Q: What is the target?

A: It is a serine aminopeptidase S33 domain-containing protein from Cytobacillus, possibly just one domain of it. The site spans helices and loops, mixing hydrophobic and polar side chains.

Q: The binder is a nanobody, numbered sequentially along its chain, and these are the sequences.

Target: MGDGYDARFISIDELVKTSESITFNQLSKSLTNVLHTIDGPFIIIGLSLGGCFALHQSLITNPHLKGMVLSGTPYSLVNGWKIKSIFQLQKYIFKLIPTKVWRKQGIEKSTIIPLYQSMESYDLSHSLHQINIPTLVLVGSKDRINMPTAKELANLIPHAQLQIINNGSHELNTQMPQQFAEEVETFLVNTNLK

Starting nanobody: QVQLVESGGGLVQAGGSLRLSCAASGFTSDVWRMEWYRQAPGKEREGVALISYDGHGTRYADSVKGRFTISRDNAKNTVYLQMNSLKPEDTAVYYCNVLDLENAPRPESYWGQGTQVTVSA

Backbone model:
């Protein structure tokens, strides 16, 4: 049929319910357990912080995980003093964002801040070469902040493709949903995942 | 200190079999994946087979599918590579790699010293 894929959104709140604490480690373990309940082949689409979880899951080697799409995803928060400074600024900015804005994204402020704090050592730089599933990295042409990281991801992950979406900005999936979907569809066809 | 010791290499004629072992010590982690790599003279190191921490996730290079089998014994912290129907092109130094995934924000990678496998015609 035309519906070869079912889409499921896995929220951080869902992961918190099955986690012993609000840390990247515990939420990653909860996500691993959720993904093990999927009976057939799947791909993971990771956006921003969600992409950090997707990168880790790609290393876990779930036999059903066949591909990955990343947008706005950092692979390190500690590599270099500039990156550390930006990370500390982002932690401060997260505290200033009103709770209702976070709730529109499906995330409680009481969840996002401890989670982000637990990622002070986050650095997958030396592990990216061990990701052995097809990977699509999406970035908007106007996303100056994420462009360098997107190029680095595509270069460091062995089976990665970089697609730059013309006139795209930070939130490709919400601002350009048709183009986002088209690039994912093309990726799935080109890697024989659809 | 984390130490990886490969064993089981040697000289074997084409069509024969070898079983490689990689014994890991010094780990305090329960979540680690192991991968066998090989490097033939004058070639880049390539992945051969990998196995997840629980043993249920495996992947193989196309060149070895159906001939090689990876397995693990977590009680002994040891991973095995059963190599059947060996061909001269399988001649290489075989390395085990452990990726420690317990600390999800910062995985650690470790390598063994390698064991030589030579397959004669």
């Amino acid at each position: 049929m035309g519906d070869g894929y079912d889409a499921r959104f896995i929220s951080i709140d869902e992961l918190v319910k099955t986690s012993e604490s609000i840390t990247f480690n515990q939420l990653s373990k909860s996500l691993t357990n959720v993904l093990h309940t999927i009976d057939g082949p799947f791909i993971i689409i990771g956006l921003s912080l969600g992409g950090c979880f997707a990168l880790h899951q790609s290393l876990i080697t779930n036999p059903h995980l066949k591909g990955m799409v990343l947008s706005g995803t950092p692979y390190s928060l500690v590599n270099g003093w500039k990156i550390k400074s930006i990370f500390q600024l982002q932690k401060y900015i997260f505290k200033l964002i009103p709770t209702k804005v976070w709730r529109k994204q499906g995330i409680e402020k009481s969840t996002i801040i401890p989670l982000y704090q637990s990622m002070e050592s986050y650095d997958l730089s030396h592990s990216l070469h061990q990701i052995n599933i097809p990977t699509l990295v999406l970035v908007g042409s106007k996303d100056r902040i994420n462009m360098p990281t997107a190029k680095e991801l595509a270069n460091l992950i062995p089976h990665a493709q970089l697609q730059i979406i013309n006139n795209g900005s930070h939130e490709l999936n919400t601002q350009m949903p048709q183009q986002f979907a088209e690039e994912v569809e093309t990726f799935l066809v080109n890697t024989n995942l659809k | 200190q984390v130490q990886l010791v490969e064993s089981g290499g040697g000289l074997v004629q084409a069509g024969g079999s070898l079983r490689l072992s990689c014994a890991a010590s010094g780990f305090t982690s329960d979540v680690w994946r192991m991968e066998w790599y090989r490097q033939a003279p004058g070639k880049e190191r390539e992945g051969v087979a990998l196995i997840s921490y629980d043993g249920h996730g495996t992947r193989y290079a196309d060149s070895v599918k159906g001939r090689f089998t990876i397995s693990r014994d977590n009680a002994k912290n040891t991973v095995y590579l059963q190599m059947n129907s060996l061909k001269p092109e399988d001649t290489a130094v075989y390395y085990c790699n452990v990726l420690d995934l317990e600390n999800a924000p910062r995985p650690e990678s470790y390598w063994g010293q390698g064991t030589q496998v030579t397959v004669s015609a």

How are edits judged?

A: Each trial edits the parent, the best nanobody so far, and is carried forward only if it improves on it. All structures and outcomes are predictions, with no measured affinities behind them.

Q: What does the first trial do, with Val31→Thr, Tyr53→Asp and Leu101→Phe?

A: Val31 in CDR1 grazes target Ile60, as does Tyr53 in CDR2, which also brushes target Thr32 and His36. Leu101 in CDR3 rests against target Leu59 and Ile60. The predicted effect is strongly negative, and no reliable pose emerges. A bulkier ring or added polarity may suit this hydrophobic patch poorly.

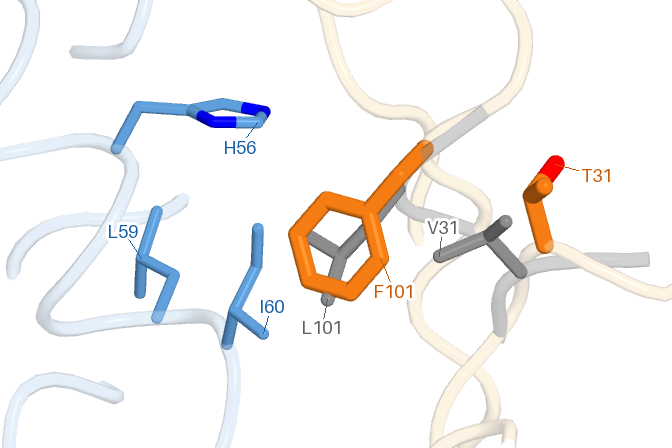
Leu101→Phe and Val31→Thr are shown near target His56, Leu59 and Ile60, with old side chains gray, new ones orange and target residues blue. The close-ups each come from a single predicted structure, whose polar contacts are dashed; the text goes by what most predictions agree on, which may be fewer bonds.

Q: What about Tyr53→Leu with Arg106→Pro?

A: Like Tyr53, Arg106 in CDR3 makes only glancing contact, in its case with target Ser121 and Asp123. Here the predicted effect is negative. Leu53 finds no lasting partner, while Pro106 packs against Asp123. Binder Glu102 and Pro105 gain contacts, but binder Ala104 loses its hold on target Phe24 and Asn25, suggesting an unfavorable shift of the loop.

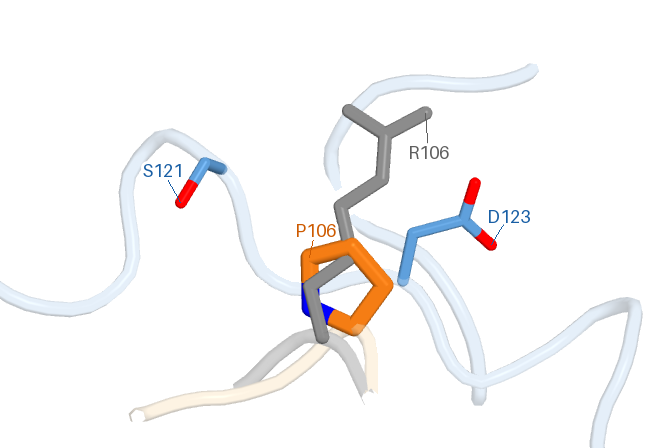
Arg106→Pro appears beside target Ser121 and Asp123.

Q: And Leu50→Thr, Leu99→Thr and Ser109→Thr?

A: Leu50 in CDR2 leans on target Thr61. In CDR3, Leu99 meets target Leu59 and Ser109 skims target Gln130. Together they have a large negative predicted effect, leaving the pose uncertain. Shorter, more polar threonines may fail to replace the leucines' packing.

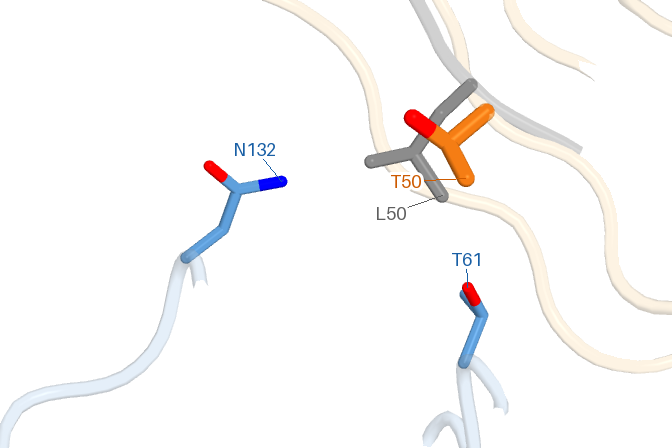
Leu50→Thr is drawn with target Thr61 and Asn132.

Q: How do Tyr53→Glu and Ala104→Pro fare?

A: Tyr53 is at the margin, whereas Ala104 nestles against target Phe24, Asn25 and His56, its backbone hydrogen-bonding to Asn25. The predicted effect is sharply negative, with no dependable pose. Proline restricts the backbone and removes its amide hydrogen, which could disrupt this close fit.

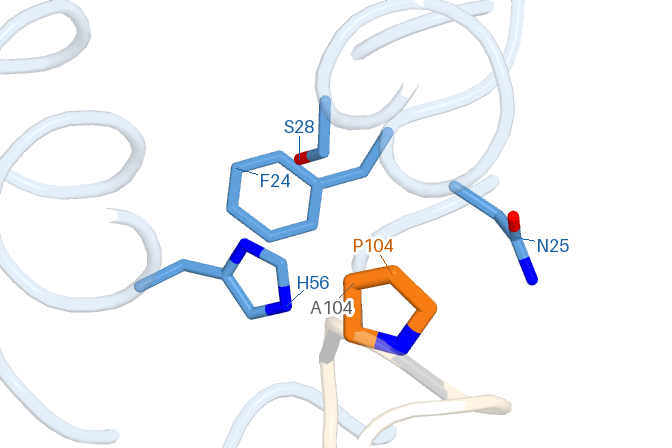
Ala104→Pro is shown among target Phe24, Asn25, Ser28 and His56.

Q: What comes of Leu50→Ala with Asn103→Asp?

A: Leu50 covers target Thr61, and Asn103 in CDR3 only just reaches target Asn25. The pair's predicted effect is very negative, and the complex cannot be placed reliably. Alanine may leave a gap beside Thr61, though the edits are not separated.

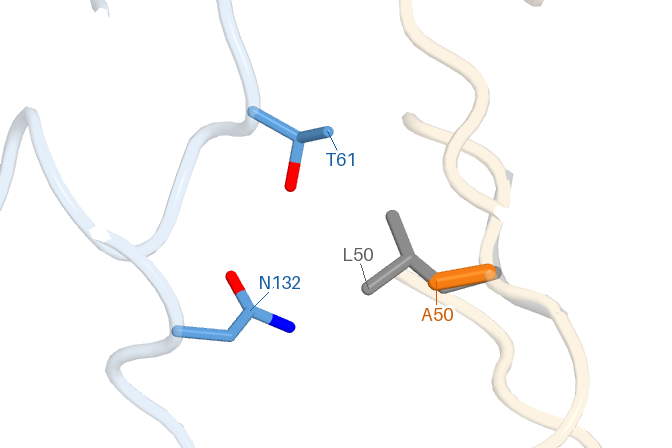
Leu50→Ala is overlaid on the parent's pose near target Thr61 and Asn132.

Q: Suppose Tyr53→Glu, Asn103→Asp and Arg106→Lys come together?

A: All replace residues that touch the target lightly. The predicted effect is about neutral. Asp103 hydrogen-bonds to target Asn25, Lys106 still grazes target Ser121 and Asp123, and Glu53 has no stable contact. Binder Glu102 loses its salt bridge to target Lys29, so gain and loss may cancel. Tolerance of Glu53 and Asp103 points toward Ala104→Pro and Leu50→Ala in the earlier setbacks.

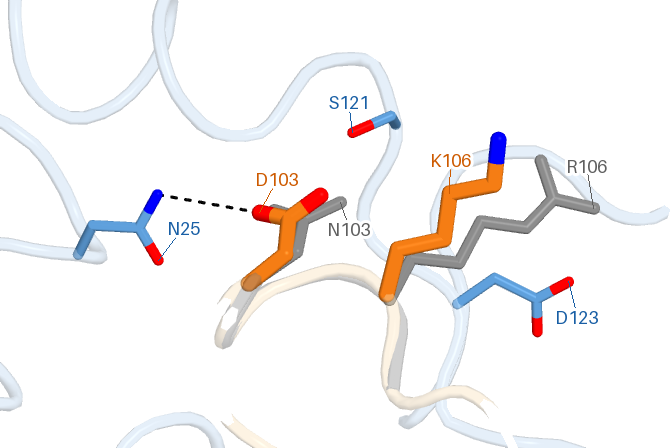
Arg106→Lys and Asn103→Asp appear with target Asn25, Ser121 and Asp123.

Q: What of Arg106→Lys with Pro107→Val?

A: Arg106 brushes target Ser121 and Asp123, and Pro107 lies against target Leu124. The predicted effect is negative by a wide margin. Val107 still meets Leu124, but Lys106 grazes only Ser121, and binder Ala104 loses its backbone bond to target Asn25, despite gains elsewhere in CDR3. Since Lys106 is tolerated in the previous trial, proline's rigidity at 107 probably helps shape the loop.

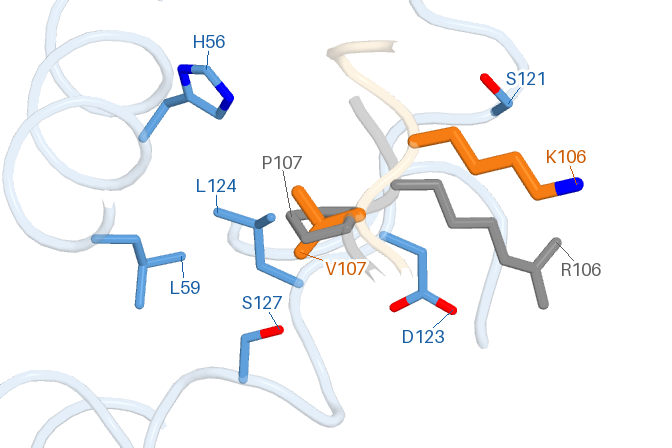
Pro107→Val and Arg106→Lys are drawn near target Ser121, Asp123 and Leu124.

Q: And Leu99→Val with Leu101→Ile?

A: Both leucines press on target Leu59, and Leu101 also on Ile60. A strongly negative predicted effect follows, without a trustworthy pose. The replacements remain hydrophobic but branch next to the backbone, so shape seems to matter.

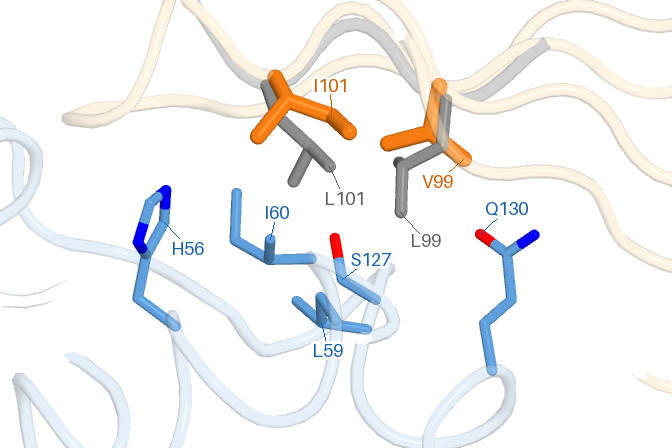
Leu101→Ile and Leu99→Val are overlaid on the parent's pose by target Leu59, Ile60 and Gln130.

Q: What happens with Leu101→Trp, Glu102→Tyr and Arg106→Gln?

A: Leu101 sits on the same hydrophobic patch, Glu102 pairs with target Lys29, and Arg106 is peripheral. The predicted effect is heavily negative, and the pose is unresolved. Tryptophan may crowd the patch. Tyrosine cannot keep the salt bridge, although an earlier variant loses that without overall harm.

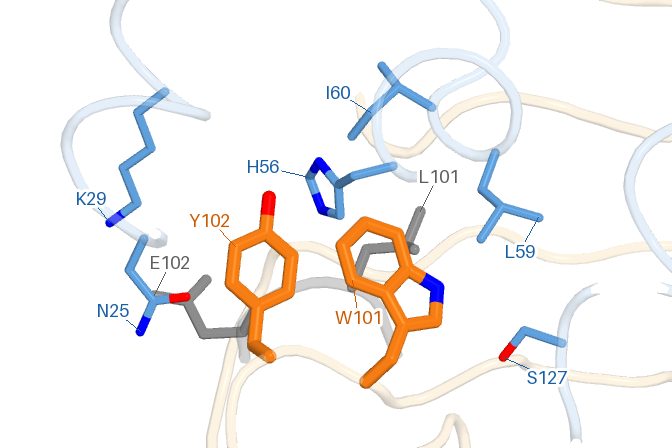
Leu101→Trp and Glu102→Tyr are overlaid on the parent's pose near target Lys29, Leu59 and Ile60.

Q: How about Thr28→Asn with Asn103→Asp?

A: Thr28 in CDR1 has no regular target partner, and Asn103 skims target Asn25. The predicted effect is essentially nil. Asn28 stays out of the interface and Asp103 merely grazes Asn25, so its hydrogen bond does not form in every variant.

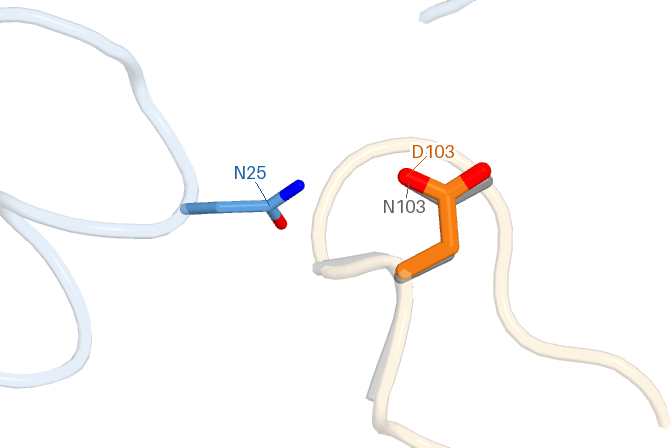
Asn103→Asp is shown beside target Asn25.

Q: What do Asp54→His and Ala104→Tyr do?

A: Asp54 in CDR2 brushes target His36, while Ala104 fits against target Phe24, Asn25 and His56. Their predicted effect is large and negative, with no convincing pose. Tyrosine is probably too big for alanine's place, though His54 may contribute.

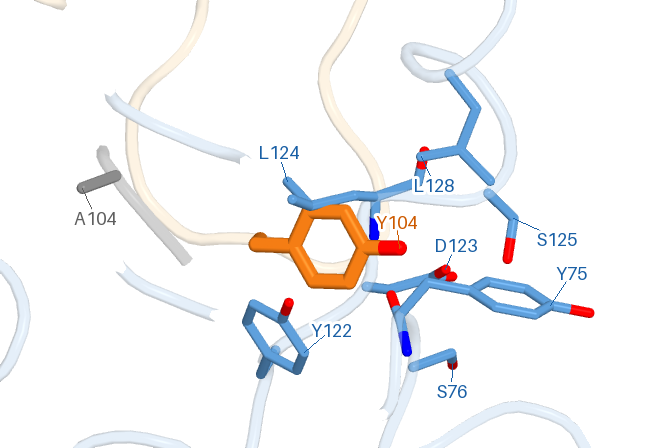
Ala104→Tyr is overlaid on the parent's pose, with target Tyr75, Tyr122, Asp123 and Leu124 among the residues drawn.

Q: And Ser52→Asn, Pro105→Phe and Ser109→Gln?

A: Ser52 in CDR2 touches target Thr61, and Ser109 grazes target Gln130. Pro105 packs against target Phe24 and Tyr122 and makes a backbone-to-backbone hydrogen bond with target Asp123. The predicted effect proves strongly negative, leaving no settled pose. Every edit adds bulk, and phenylalanine especially might push the loop away.

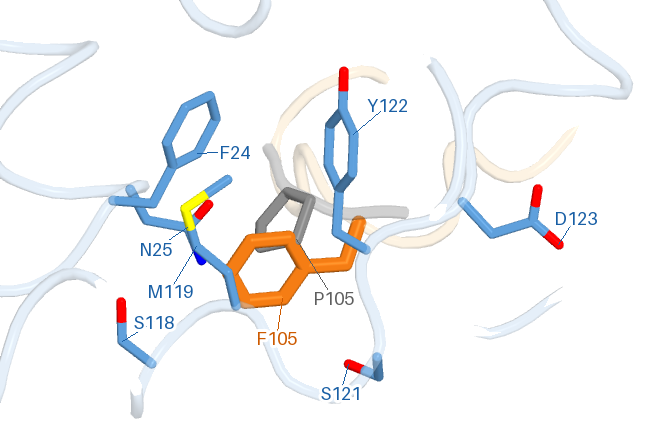
Pro105→Phe appears among target Phe24, Tyr122 and Asp123.

Q: What follows from Leu50→Arg with Tyr53→Ala?

A: Leu50 rests on target Thr61, and Tyr53 skims target Thr32, His36 and Ile60. The predicted effect is deeply negative, and the placement is unreliable. A long, charged arginine may fit poorly here. Threonine, alanine and arginine at 50 all accompany large losses, though never as lone edits.

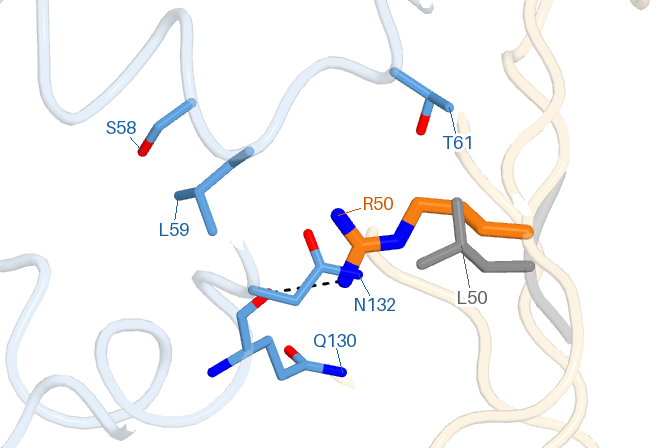
Leu50→Arg is drawn near target Leu59, Thr61 and Asn132.

Q: What about Ser52→Asp, Leu99→Gln and Arg106→Leu?

A: These residues contact target Thr61, Leu59 and, faintly, Ser121 and Asp123, respectively. The predicted effect is negative and large, with no credible pose. Charge beside Thr61 or a polar amide against Leu59 could be costly to bury.

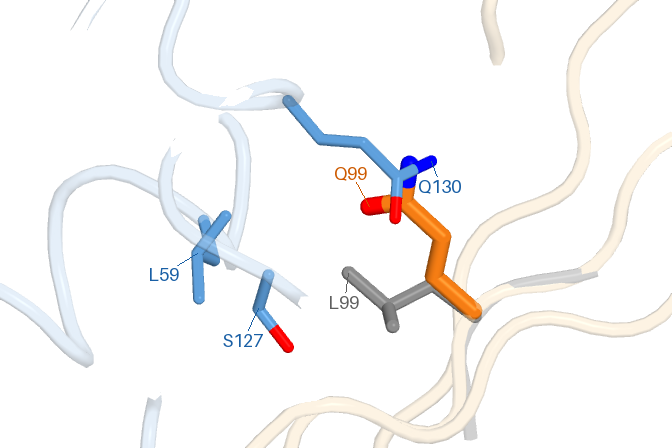
Leu99→Gln is overlaid on the parent's pose beside target Leu59, Ser127 and Gln130.

Q: How do Asn103→Asp and Pro105→Ala fare?

A: Asn103 grazes target Asn25, while Pro105 meets target Phe24, Tyr122 and the Asp123 backbone. The predicted effect is positive, and this becomes the parent. Asp103 hydrogen-bonds to Asn25, Ala105 keeps proline's contacts, and binder Arg59 gains packing against target Thr61. Alanine may let the loop settle more easily. Asp103 appears in neutral variants too, which hints at a role for Ala105 without isolating it.

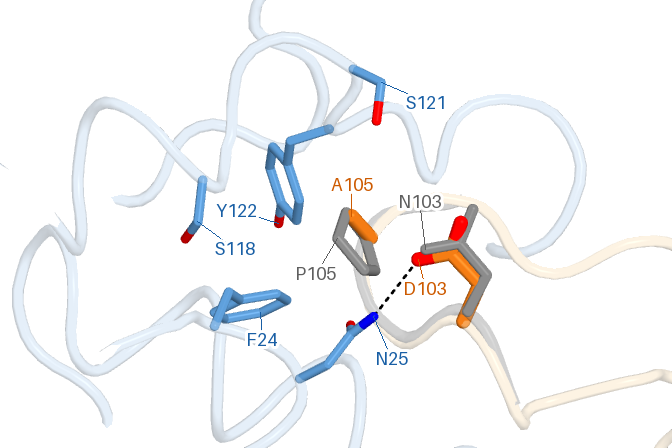
Pro105→Ala and Asn103→Asp are shown with target Phe24, Asn25 and Tyr122.

Q: What do Leu99→Ile and Asp103→His do to this parent?

A: Leu99 lies against target Leu59, and Asp103 bonds to target Asn25. The result is a negative predicted effect. Ile99 packs against target Gln130 instead, and His103 only brushes Asn25. Binder Arg59 trades target Thr61 for Asn132, which binder Leu50 leaves, and binder Leu101 gains a backbone bond to target His56. Losing the original contacts at 99 and 103 plausibly outweighs the gains.

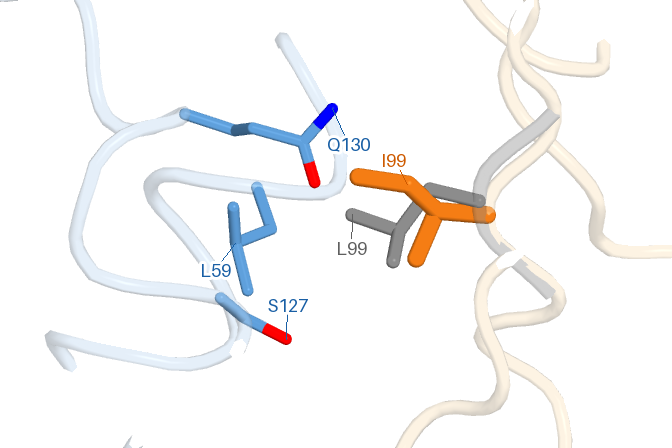
Leu99→Ile appears with target Leu59, Ser127 and Gln130.

Q: And Tyr53→Pro, Asn97→Lys and Ser109→Asp?

A: Tyr53 grazes target Thr32, His36 and Ile60. Asn97 in CDR3 hydrogen-bonds to target Gln130, which Ser109 only skims. The predicted effect is positive, so these edits are kept. Pro53 packs against Ile60, and both Lys97 and Asp109 hydrogen-bond to Gln130, whose amide can accept and donate. Binder Leu101 gains a backbone bond to target His56. Binder Arg59 leaves target Thr61 and Leu65 for Asn132, and binder Leu50 loses Asn132. Firmer contact with Ile60 and Gln130 may explain the gain, but no single edit can be credited.

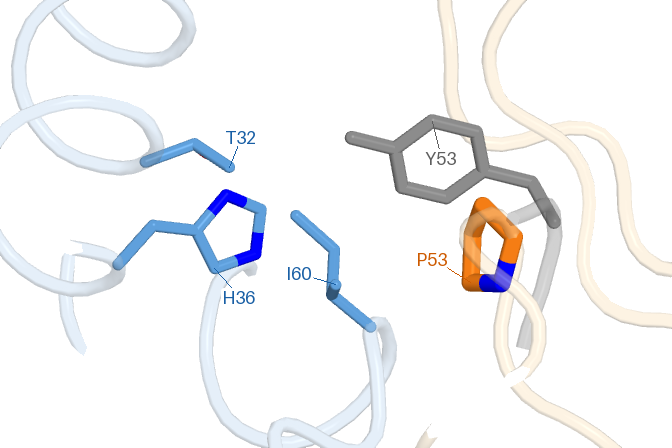
Tyr53→Pro is drawn beside target Thr32, His36 and Ile60.

Q: Which design is best overall?

A: It is the one carrying Tyr53→Pro, Asn97→Lys, Asn103→Asp, Pro105→Ala and Ser109→Asp. It is predicted to improve on the start, with moderate confidence in its interface.

Final nanobody: QVQLVESGGGLVQAGGSLRLSCAASGFTSDVWRMEWYRQAPGKEREGVALISPDGHGTRYADSVKGRFTISRDNAKNTVYLQMNSLKPEDTAVYYCKVLDLEDAARPEDYWGQGTQVTVSA

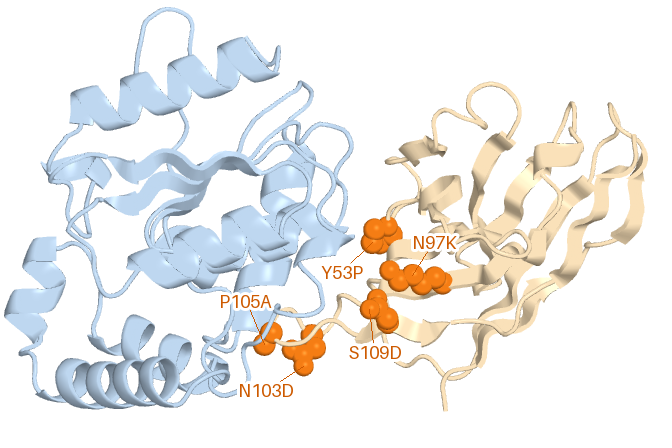
The final complex shows the target in pale blue, the binder in pale orange and the changed side chains as orange spheres.

Q: So what does this target want from a binder?

A: The predictions favor leucines at binder 99 and 101 over the target's Leu59–Ile60 patch, with Pro53 alongside and Ser52 against target Thr61. They favor small residues at binder 104 and 105, fitting against target Phe24 while their backbones bond to target Asn25 and Asp123, and Pro107 on target Leu124. Polar partners complete the interface: binder Arg33, Lys97 and Asp109 at target Gln130, binder Asp103 at target Asn25, and binder Arg59 at target Asn132.

They disfavor aromatic bulk at binder 101, 104 and 105, proline at 104, valine at 107, and polar or beta-branched replacements for the CDR3 leucines. Leu50 also seems worth keeping, although its contacts fade in the final model. Because every trial combines edits, these preferences remain inferences.